A binder at this site faced a mixed chemical problem: it had to cover exposed hydrophobic side chains and glycine-containing stretches of backbone while also accommodating the acidic and basic residues around them. The site, built mostly from loops and helices, belonged to a secreted hydrolase from Leifsonia xyli, and the sequence used may represent a single domain of that protein.

Target sequence: MTSVVAGLTFSLVGVQSASAFAPAGNLSPRAVGVGSMSSGQRVVMTSGHDIVSIGDSFTAAYGVGTDVGGPAAVCGQSDSSVGRLVGSAAGYSVTDVTCKGATAREMVNGQDTTDSDGKKIHIPPQINALNPSTGMVLVSAGGNDLGFLGIITSCLAESGKGPVIATGSKTCRQDYVKNGHDELDRKITNVVGPALDALYGQISARAPQARKFAYDYPDLFPDRANTPAAGCYAFTTTGTGDSKETDMPFTDKDVVYLHQVQDKLNALINREAEKYGFTLLPASSRSQARTACSAAPHWVNGLNAFGAPDRNGEAFHPTRVGIAHYVYVFKYETKKNRHGVQREPAP

The starting design was an 88-residue minibinder that met the target through its first and second helices.

Starting sequence: LMDEMLKFLKEMFRFHKKNPGKSPNIEELFRLFIRRFKKIARMPVRGEDPEKIRKELKKLQKEFEIFKKEFKKGNNEFLKELLKRLKK

A model of the two together, with the target as the first chain:
């Protein structure tokens, strides 16, 4: 630990801001923390307390507040990303390399994506931000390996006028279950599982001394107990006459199936976190009552957030209140683990 | 791609809602467009080539634009033929 001259910790605020936009892999809070600085500015750096936040659009808080880009502009990382808010709350420096669309596999191998102009963008592996002196890691991954937004989109009700599946139409379950085999169960086991193994293994190898925390995902679809009697389609319909629109364009049977799919993904994440000794951060806890299909302030948006100007999260992504829940879960679990108290039971 | 798909979905739902009380053939036609959209949405879940997915989406978008245009004109003969094609 470098001793700081009487009250000296030179400010790397400008450098740290630039580092927040630099490619992953070379960022070290300690290196930034001994800021060499434009003339005369002093930075007081406290060693030993740094967070690397690895993840996708959920912990990037895509669509919340102001875009800061992250590893690249296409990542859509928010100034209210989970890693940034956790770092601020804890007084830790943060390297947030979360990026919209990243699979766990891509967090390990690098991410090829396309910007809004169709230009191909390469994003380096998020794990490159890790080093042996990293103090904490937050990881949130697996949803994009499953392709969950595509699954949601493929399960839409077949009408803009009501919760109708026409006579003879397939349910979402029927589209994915063939001869008693659920294609999505196979994908969770054979694609998502190995991708999480590779990612968590790399985190363990690259940051062996770090405290390691894994988020699961908040619910996008309620369980039966939290589904309104009218169903999600009708309950989330607003407006009158021809102006009616629904935030949750899904039939009741498809809501049940999609809830089960998200539960299976979260169960895998829980098992993988236990396997690698990561502390689970249950973003899913109590979230079944905070979907877009609820009267309470929702933690995840439905469809109508798409194109909304309010900067409160994108369609089927966390709201600002949902991001606050991510931060609450971190604070609760680190306080509990710090004092040895038993973890709060999942709902 | 997902932003493009969500934009198109909202466009289809908005059009359907603004045209209430139309014949049952129009309801079935709209339902068939949504079914084709959902088939495209399953392509990335199954690991299909992104360029193939974009090509299929653009084909459907173009056909929906033609549908909207001919629907507003009241071209019922075109709509009957479109229904037959989409049922295949």
């Amino acid at each position: 630990m470098t001793s700081v001259v009487a009250g000296l910790t030179f400010s790397l605020v400008g450098v740290q801001s630039a580092s927040a936009f630099a490619p992953a892999g070379n960022l070290s809070p300690r290196a930034v923390g001994v800021g060499s600085m434009s003339s005369g500015q002093r930075v007081v750096m406290t060693s030993g307390h740094d967070i690397v936040s690895i993840g996708d659009s959920f912990t990037a808080a895509y669509g919340v507040g102001t875009d800061v880009g992250g590893p690249a502009a296409v990542c859509g990382q928010s100034d209210s990303s989970v890693g940034r808010l956790v770092g601020s709350a804890a007084g830790y420096s943060v390297t947030d390399v979360t990026c919209k669309g990243a699979t766990a596999r891509e967090m390990v191998n690098g991410q090829d994506t396309t910007d809004s102009d169709g230009k191909k963008i390469h994003i380096p592996p998020q794990i490159n931000a890790l080093n042996p002196s990293t103090g904490m890691v937050l990881v949130s991954a697996g949803g994009n390996d499953l392709g969950f937004l595509g699954i949601i989109t493929s399960c839409l009700a077949e009408s803009g006028k009501g919760p109708v599946i026409a006579t003879g139409s397939k349910t979402c379950r029927q589209d994915y279950v063939k001869n008693g085999h659920d294609e999505l169960d196979r994908k969770i086991t054979n694609v998502v599982g190995p991708a999480l193994d590779a990612l968590y293994g790399q985190i363990s190898a690259r940051a062996p001394q770090a405290r390691k925390f894994a988020y699961d995902y908040p619910d996008l679809f309620p369980d039966r107990a939290n589904t309104p009697a009218a169903g999600c389609y009708a309950f989330t319909t607003t407006g009158t006459g021809d102006s009616k629109e629904t935030d949750m364009p899904f039939t009741d049977k498809d809501v049940v199936y999609l809830h089960q799919v998200q539960d299976k993904l979260n169960a895998l994440i829980n098992r993988e976190a236990e396997k690698y000794g990561f502390t689970l951060l249950p973003a899913s806890s109590r979230s079944q009552a905070r979907t877009a299909c609820s009267a309470a302030p929702h933690w995840v948006n439905g469809l109508n957030a798409f194109g909304a100007p309010d900067r409160n999260g994108e369609a089927f992504h966390p709201t600002r209140v949902g991001i606050a829940h991510y931060v609450y879960v971190f604070k609760y679990e680190t306080k509990k683990n710090r004092h040895g108290v038993q973890r709060e039971p999942a709902p | 791609l997902m932003d493009e798909m969500l934009k198109f979905l909202k466009e289809m739902f908005r059009f359907h809602k603004k045209n209430p009380g139309k014949s049952p053939n129009i309801e079935e036609l709209f339902r068939l467009f949504i079914r084709r959209f959902k088939k495209i949405a399953r392509m990335p879940v199954r690991g299909e080539d992104p360029e193939k997915i974009r090509k299929e989406l653009k084909k459907l978008q173009k056909e929906f634009e033609i549908f909207k245009k001919e629907f507003k004109k009241g071209n019922n003969e075109f709509l009957k033929e479109l229904l037959k094609r989409l049922k295949k």

Every structure, gain, loss and neutral result described here was estimated by computation, not measured. Each design was made from the running best, initially the starting design, and compared with it.

## Design 1: K10W/R35Y/K38I

K10W/R35Y/K38I ranked far lower than the starting design. On helix 1, binder Lys10 had rested against target Leu303 and Phe306 and hydrogen-bonded to Asn304. On helix 2, binder Arg35 and Lys38 had both formed salt bridges with target Glu158, and Lys38 had also bonded to the backbone of target Leu156. The variant could not be placed reliably on the target. Removing the positive charges around Glu158 was a plausible cause, although the three changes could not be separated.

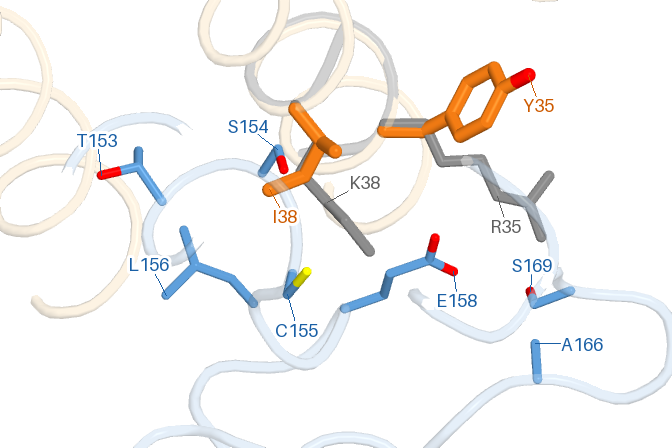
K38I and R35Y are laid onto the earlier pose, with old side chains in gray, new ones in orange and target residues, including Leu156 and Glu158, in blue. Only one of the repeated predictions is pictured each time, with dashes for its possible hydrogen bonds; only those that persist from model to model count as bonds in the text.

## Design 2: V45L

With V45L, predicted affinity fell sharply. Binder Val45, near the end of helix 2, had sat against target Gly150 and Ile151, with a backbone hydrogen bond to Lys187. No dependable complex emerged with leucine. Since leucine is also hydrophobic but reaches farther, the result suggested limited room where the binder approached this target helix.

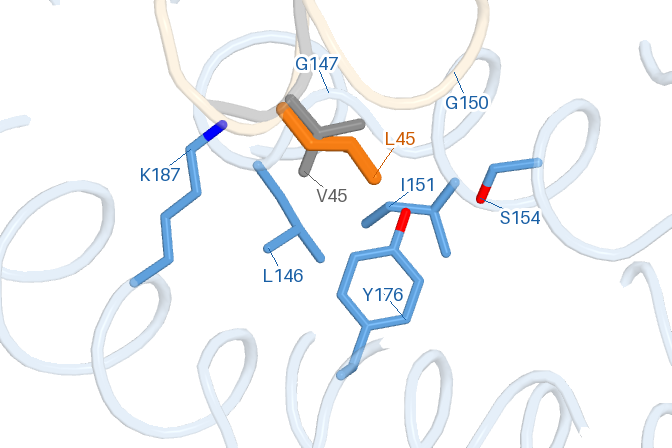
V45L is superimposed on the earlier pose near target Gly150, Ile151 and Lys187.

## Design 3: R31H/F37T/K38N

R31H/F37T/K38N, all in helix 2, was computed to be strongly unfavorable. Binder Arg31 had touched target Glu158, while binder Phe37 had covered target Thr153 and Leu156. Threonine offers much less nonpolar surface than phenylalanine, and asparagine at position 38 could not reproduce the salt bridge to Glu158. Either loss might have mattered, but the variant's position was too uncertain to show new contacts.

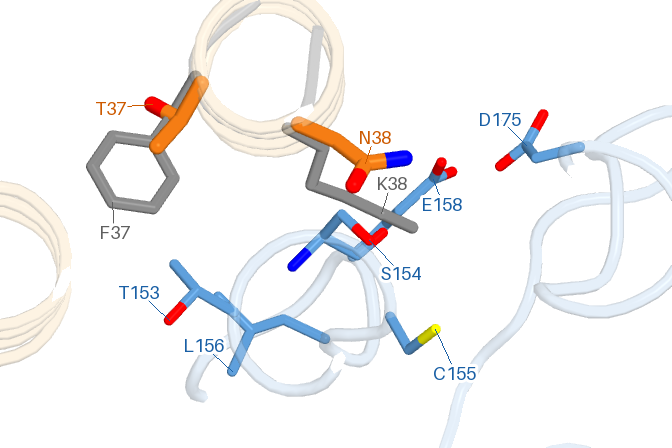
K38N and F37T are mapped onto the earlier pose beside target Thr153, Leu156 and Glu158.

## Design 4: L6M/K7E/A41N

A large fall in predicted affinity followed L6M/K7E/A41N. Binder Leu6 and Lys7 in helix 1 had both leaned on target Phe306, and binder Ala41 in helix 2 had lain against target Thr153 and Ser154. Asparagine may have crowded the space that alanine occupied, or the charge reversal at position 7 may have been costly. Without a trustworthy model of the complex, the cause remained open.

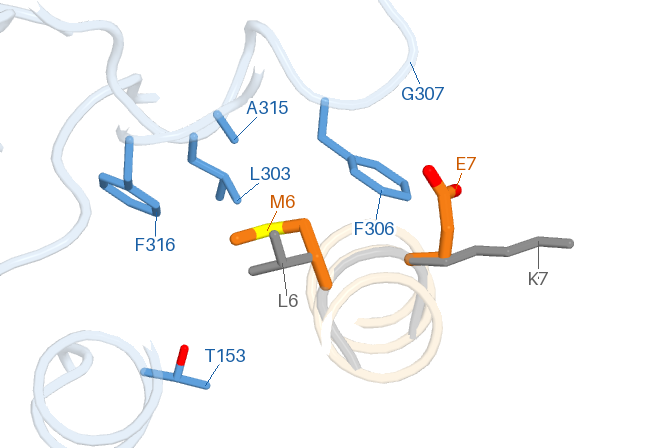
L6M and K7E are overlaid on the earlier pose near target Leu303, Phe306 and Phe316.

## Design 5: R42S

The single change R42S ranked far below the running best. Binder Arg42, in helix 2, had extended along target Ser154 and Tyr176 and formed a salt bridge with Asp175. Serine has neither the reach nor the charge for that arrangement, which probably explained why no well-defined binding mode was found.

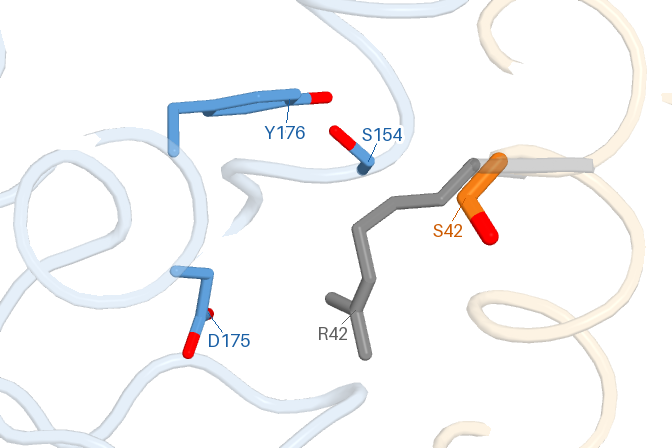
R42S is shown with target Ser154, Asp175 and Tyr176.

## Design 6: V45F

V45F was computed to be highly unfavorable. It put an aromatic ring where the binder's valine had met target Gly150 and Ile151, and the complex could no longer be modelled with confidence. Together with V45L, this suggested that compact shape mattered more here than added hydrophobic surface. The starting design remained the running best.

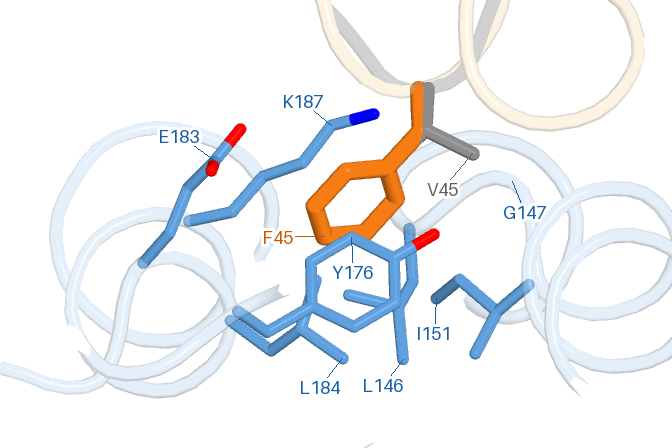
V45F is laid onto the earlier pose among target Ile151, Tyr176, Leu184 and Lys187.

## Design 7: K17H/R31S/A41S

With K17H/R31S/A41S, predicted affinity rose, and this design became the running best. Binder Ser41 kept alanine's contacts with target Thr153 and Ser154 and added a hydrogen bond to Thr153. Binder Ser31 stayed against target Glu158 and, unlike arginine, bonded to its backbone. In helix 1, binder His17 gave up lysine's hydrogen bond to the backbone of target Lys244 but lay against both Lys244 and Glu245.

Elsewhere, binder Asp3 gained a salt bridge with target Lys100, binder Phe30 reached target Gly160, and binder Arg35 bonded to the backbone of target Thr167. Binder His16 lost its hydrogen bond to the Gly160 backbone. Small hydroxyl side chains appeared to suit the close approach of helix 2, although no individual change could be credited.

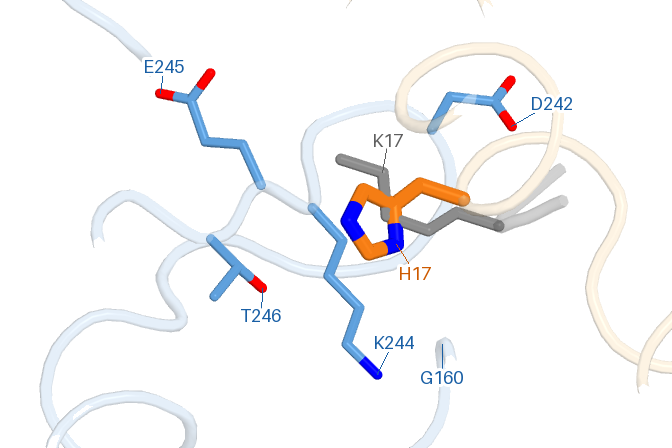
K17H is shown near target Gly160, Lys244 and Glu245.

## Design 8: R42H

R42H ranked much lower than the running best. Binder Arg42 had still been paired with target Asp175 and in contact with Tyr176, whereas the histidine variant had no reliable placement. Histidine is shorter and mostly uncharged at neutral pH. Like the serine result, this pointed to a need for a long, positively charged side chain.

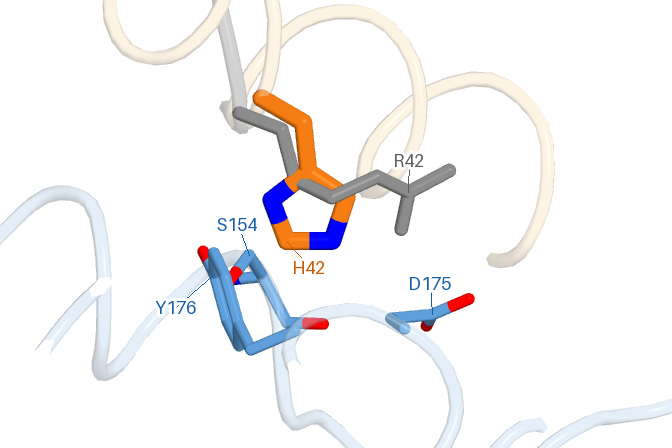
R42H is superimposed on the earlier pose beside target Ser154, Asp175 and Tyr176.

## Design 9: H16Y

H16Y was computed to be favorable and was carried forward along with K17H/R31S/A41S. Binder Tyr16 in helix 1 rested on target Gly160, just as histidine had, so the local contacts did not explain the gain. A larger ring may have covered the exposed glycine backbone more fully.

Contacts also shifted along helix 1. Binder Leu6, Lys7 and Lys10 left target Phe306, and Lys10 met target Ala305. Binder Arg14 now lay against Phe306 and hydrogen-bonded to the Ala305 backbone. This reseating of the helix might also have contributed.

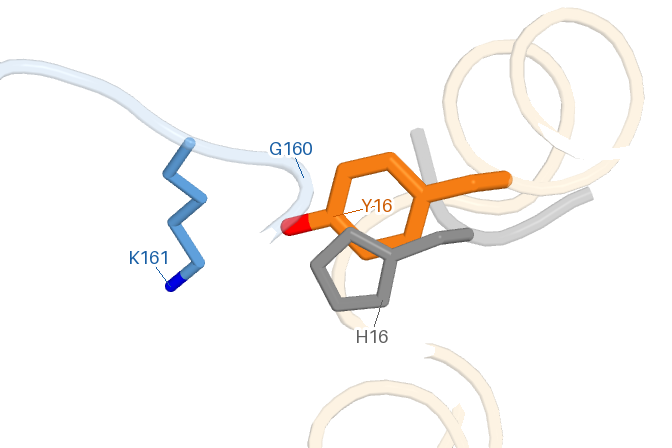
H16Y is shown beside target Gly160 and Lys161.

## Design 10: G47E

Predicted affinity fell steeply with G47E. Binder Gly47, in the loop after helix 2, had made no persistent contact with the target, and the variant yielded no credible complex, so contacts offered no explanation. Glycine may have allowed a backbone turn that glutamate could not easily adopt.

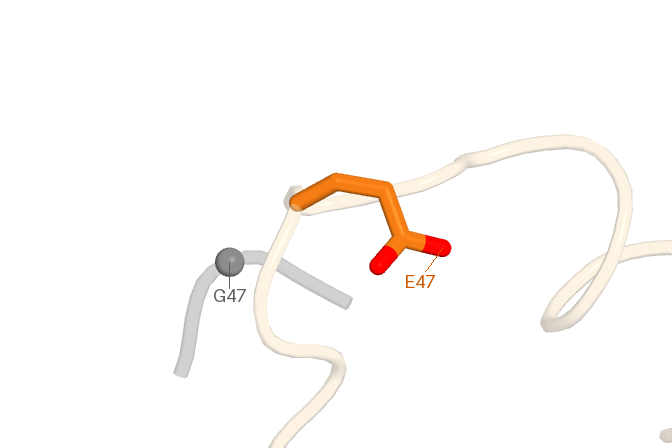
G47E is mapped onto the earlier pose, with no target residue near enough to be drawn.

## Design 11: L6M

L6M left predicted affinity essentially unchanged and was not retained. In the running best, binder Leu6 lay against target Leu149 and Phe316. Methionine kept those contacts and also reached Ala315. This hydrophobic patch seemed to accept either side chain, and the added contact brought no evident benefit.

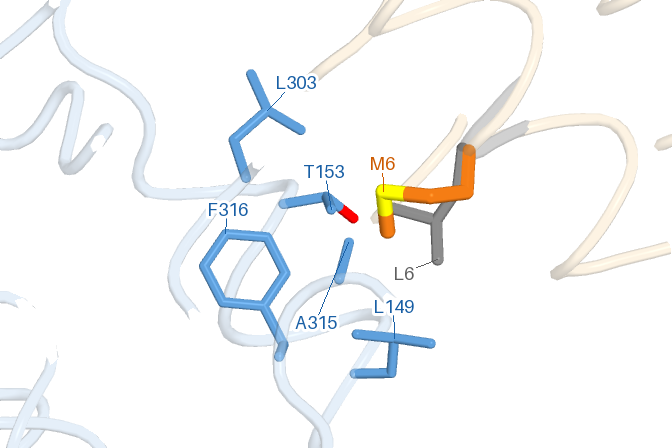
L6M is shown among target Leu149, Ala315 and Phe316.

## Design 12: F13T/F37H/G47E

The combination F13T/F37H/G47E was computed to be very unfavorable. Binder Phe13 in helix 1 had covered target Pro249 and Leu303, and binder Phe37 had covered target Thr153 and Leu156. More polar replacements would be expected to suit these surfaces less well, though no reliable structure was obtained. Because G47E alone had already caused a large fall, the cost of replacing either phenylalanine could not be established.

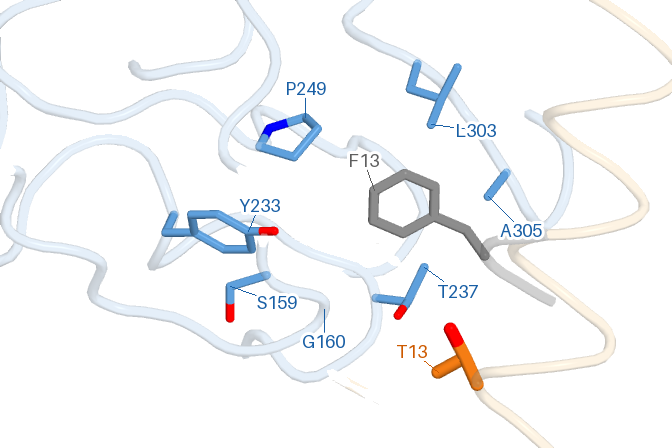
F13T is overlaid on the earlier pose near target Tyr233, Pro249 and Leu303.

## Design 13: S31D

S31D ranked far lower than the running best. Binder Ser31 had hydrogen-bonded to the backbone of target Glu158, and with aspartate the binding mode became uncertain. Both arginine and serine had been accommodated here, so repulsion from the Glu158 carboxylate was a likelier explanation than size alone.

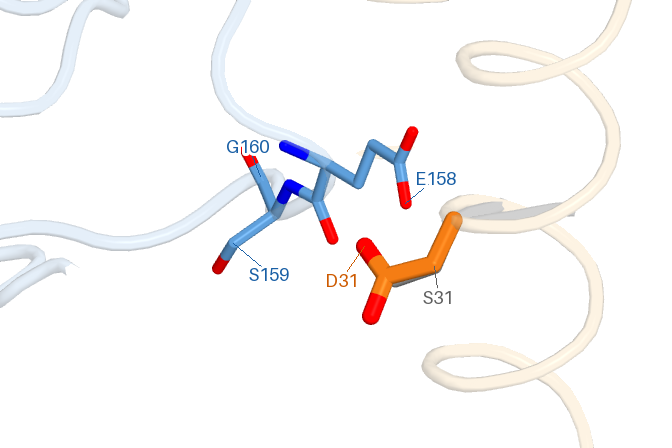
S31D is laid onto the earlier pose beside target Glu158, Ser159 and Gly160.

## Design 14: L6M/P20E/G47E

L6M/P20E/G47E produced a large fall in predicted affinity. Binder Leu6 had contacted target Leu149 and Phe316, but the binder's loop residues Pro20 and Gly47 had no lasting target partners, and the variant could not be positioned with confidence. L6M alone had been neutral, which implicated the loops. G47E could have accounted for the result by itself, leaving the effect of P20E unknown.

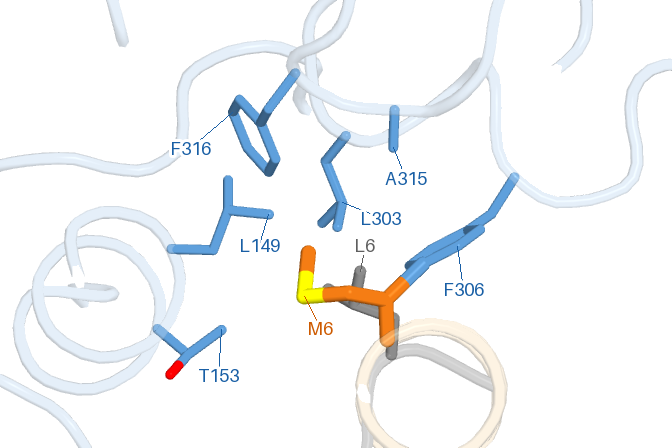
L6M is shown with target Leu149, Leu303, Phe306 and Phe316.

## The overall best and the preferences of the site

Design 9, which carried H16Y/K17H/R31S/A41S, was the overall best and ranked far higher than the starting design.

Final sequence: LMDEMLKFLKEMFRFYHKNPGKSPNIEELFSLFIRRFKKISRMPVRGEDPEKIRKELKKLQKEFEIFKKEFKKGNNEFLKELLKRLKK

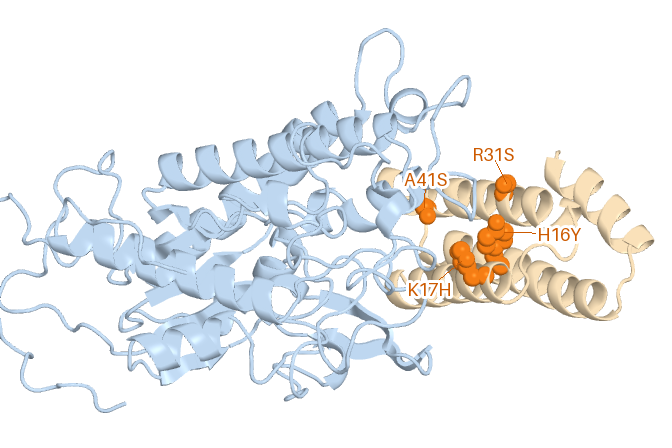
The whole final complex is shown with the target in pale blue, the binder in pale orange and the H16Y/K17H/R31S/A41S side chains as orange spheres.

The final complex was predicted with confidence. Along helix 2, the predictions favored long, positively charged side chains facing the target's carboxylates: binder Arg35 and Lys38 at target Glu158, binder Arg42 at target Asp175, and binder Arg46 at target Glu183. Of these, only Arg42 was tested alone. Between them, the favored design placed small binder residues where the chains came close, with Ser31 and Ser41 supplying hydrogen bonds and Val45 fitting against target Gly150, Ile151 and Tyr176. Binder Ile34 and Phe37 covered target Leu156, and binder Glu27 paired with target Lys161.

Along helix 1, the favored design presented a hydrophobic face, with binder Leu6, Leu9 and Phe13 spread over target Leu149, Leu156, Pro249, Leu303 and Phe316. Methionine served about equally well at position 6, and tyrosine was preferred to histidine at position 16. Polar contacts flanked this face, linking binder Asp3 to target Tyr62 and Lys100, and binder Arg14 to the backbone of target Ala305. In the final model, binder His17 bonded to the backbone of target Gly160 and touched Phe306.

The predictions disfavored a larger side chain at binder position 45, a shorter, uncharged one at position 42, a negative charge at position 31, and glutamate in place of the loop residue Gly47.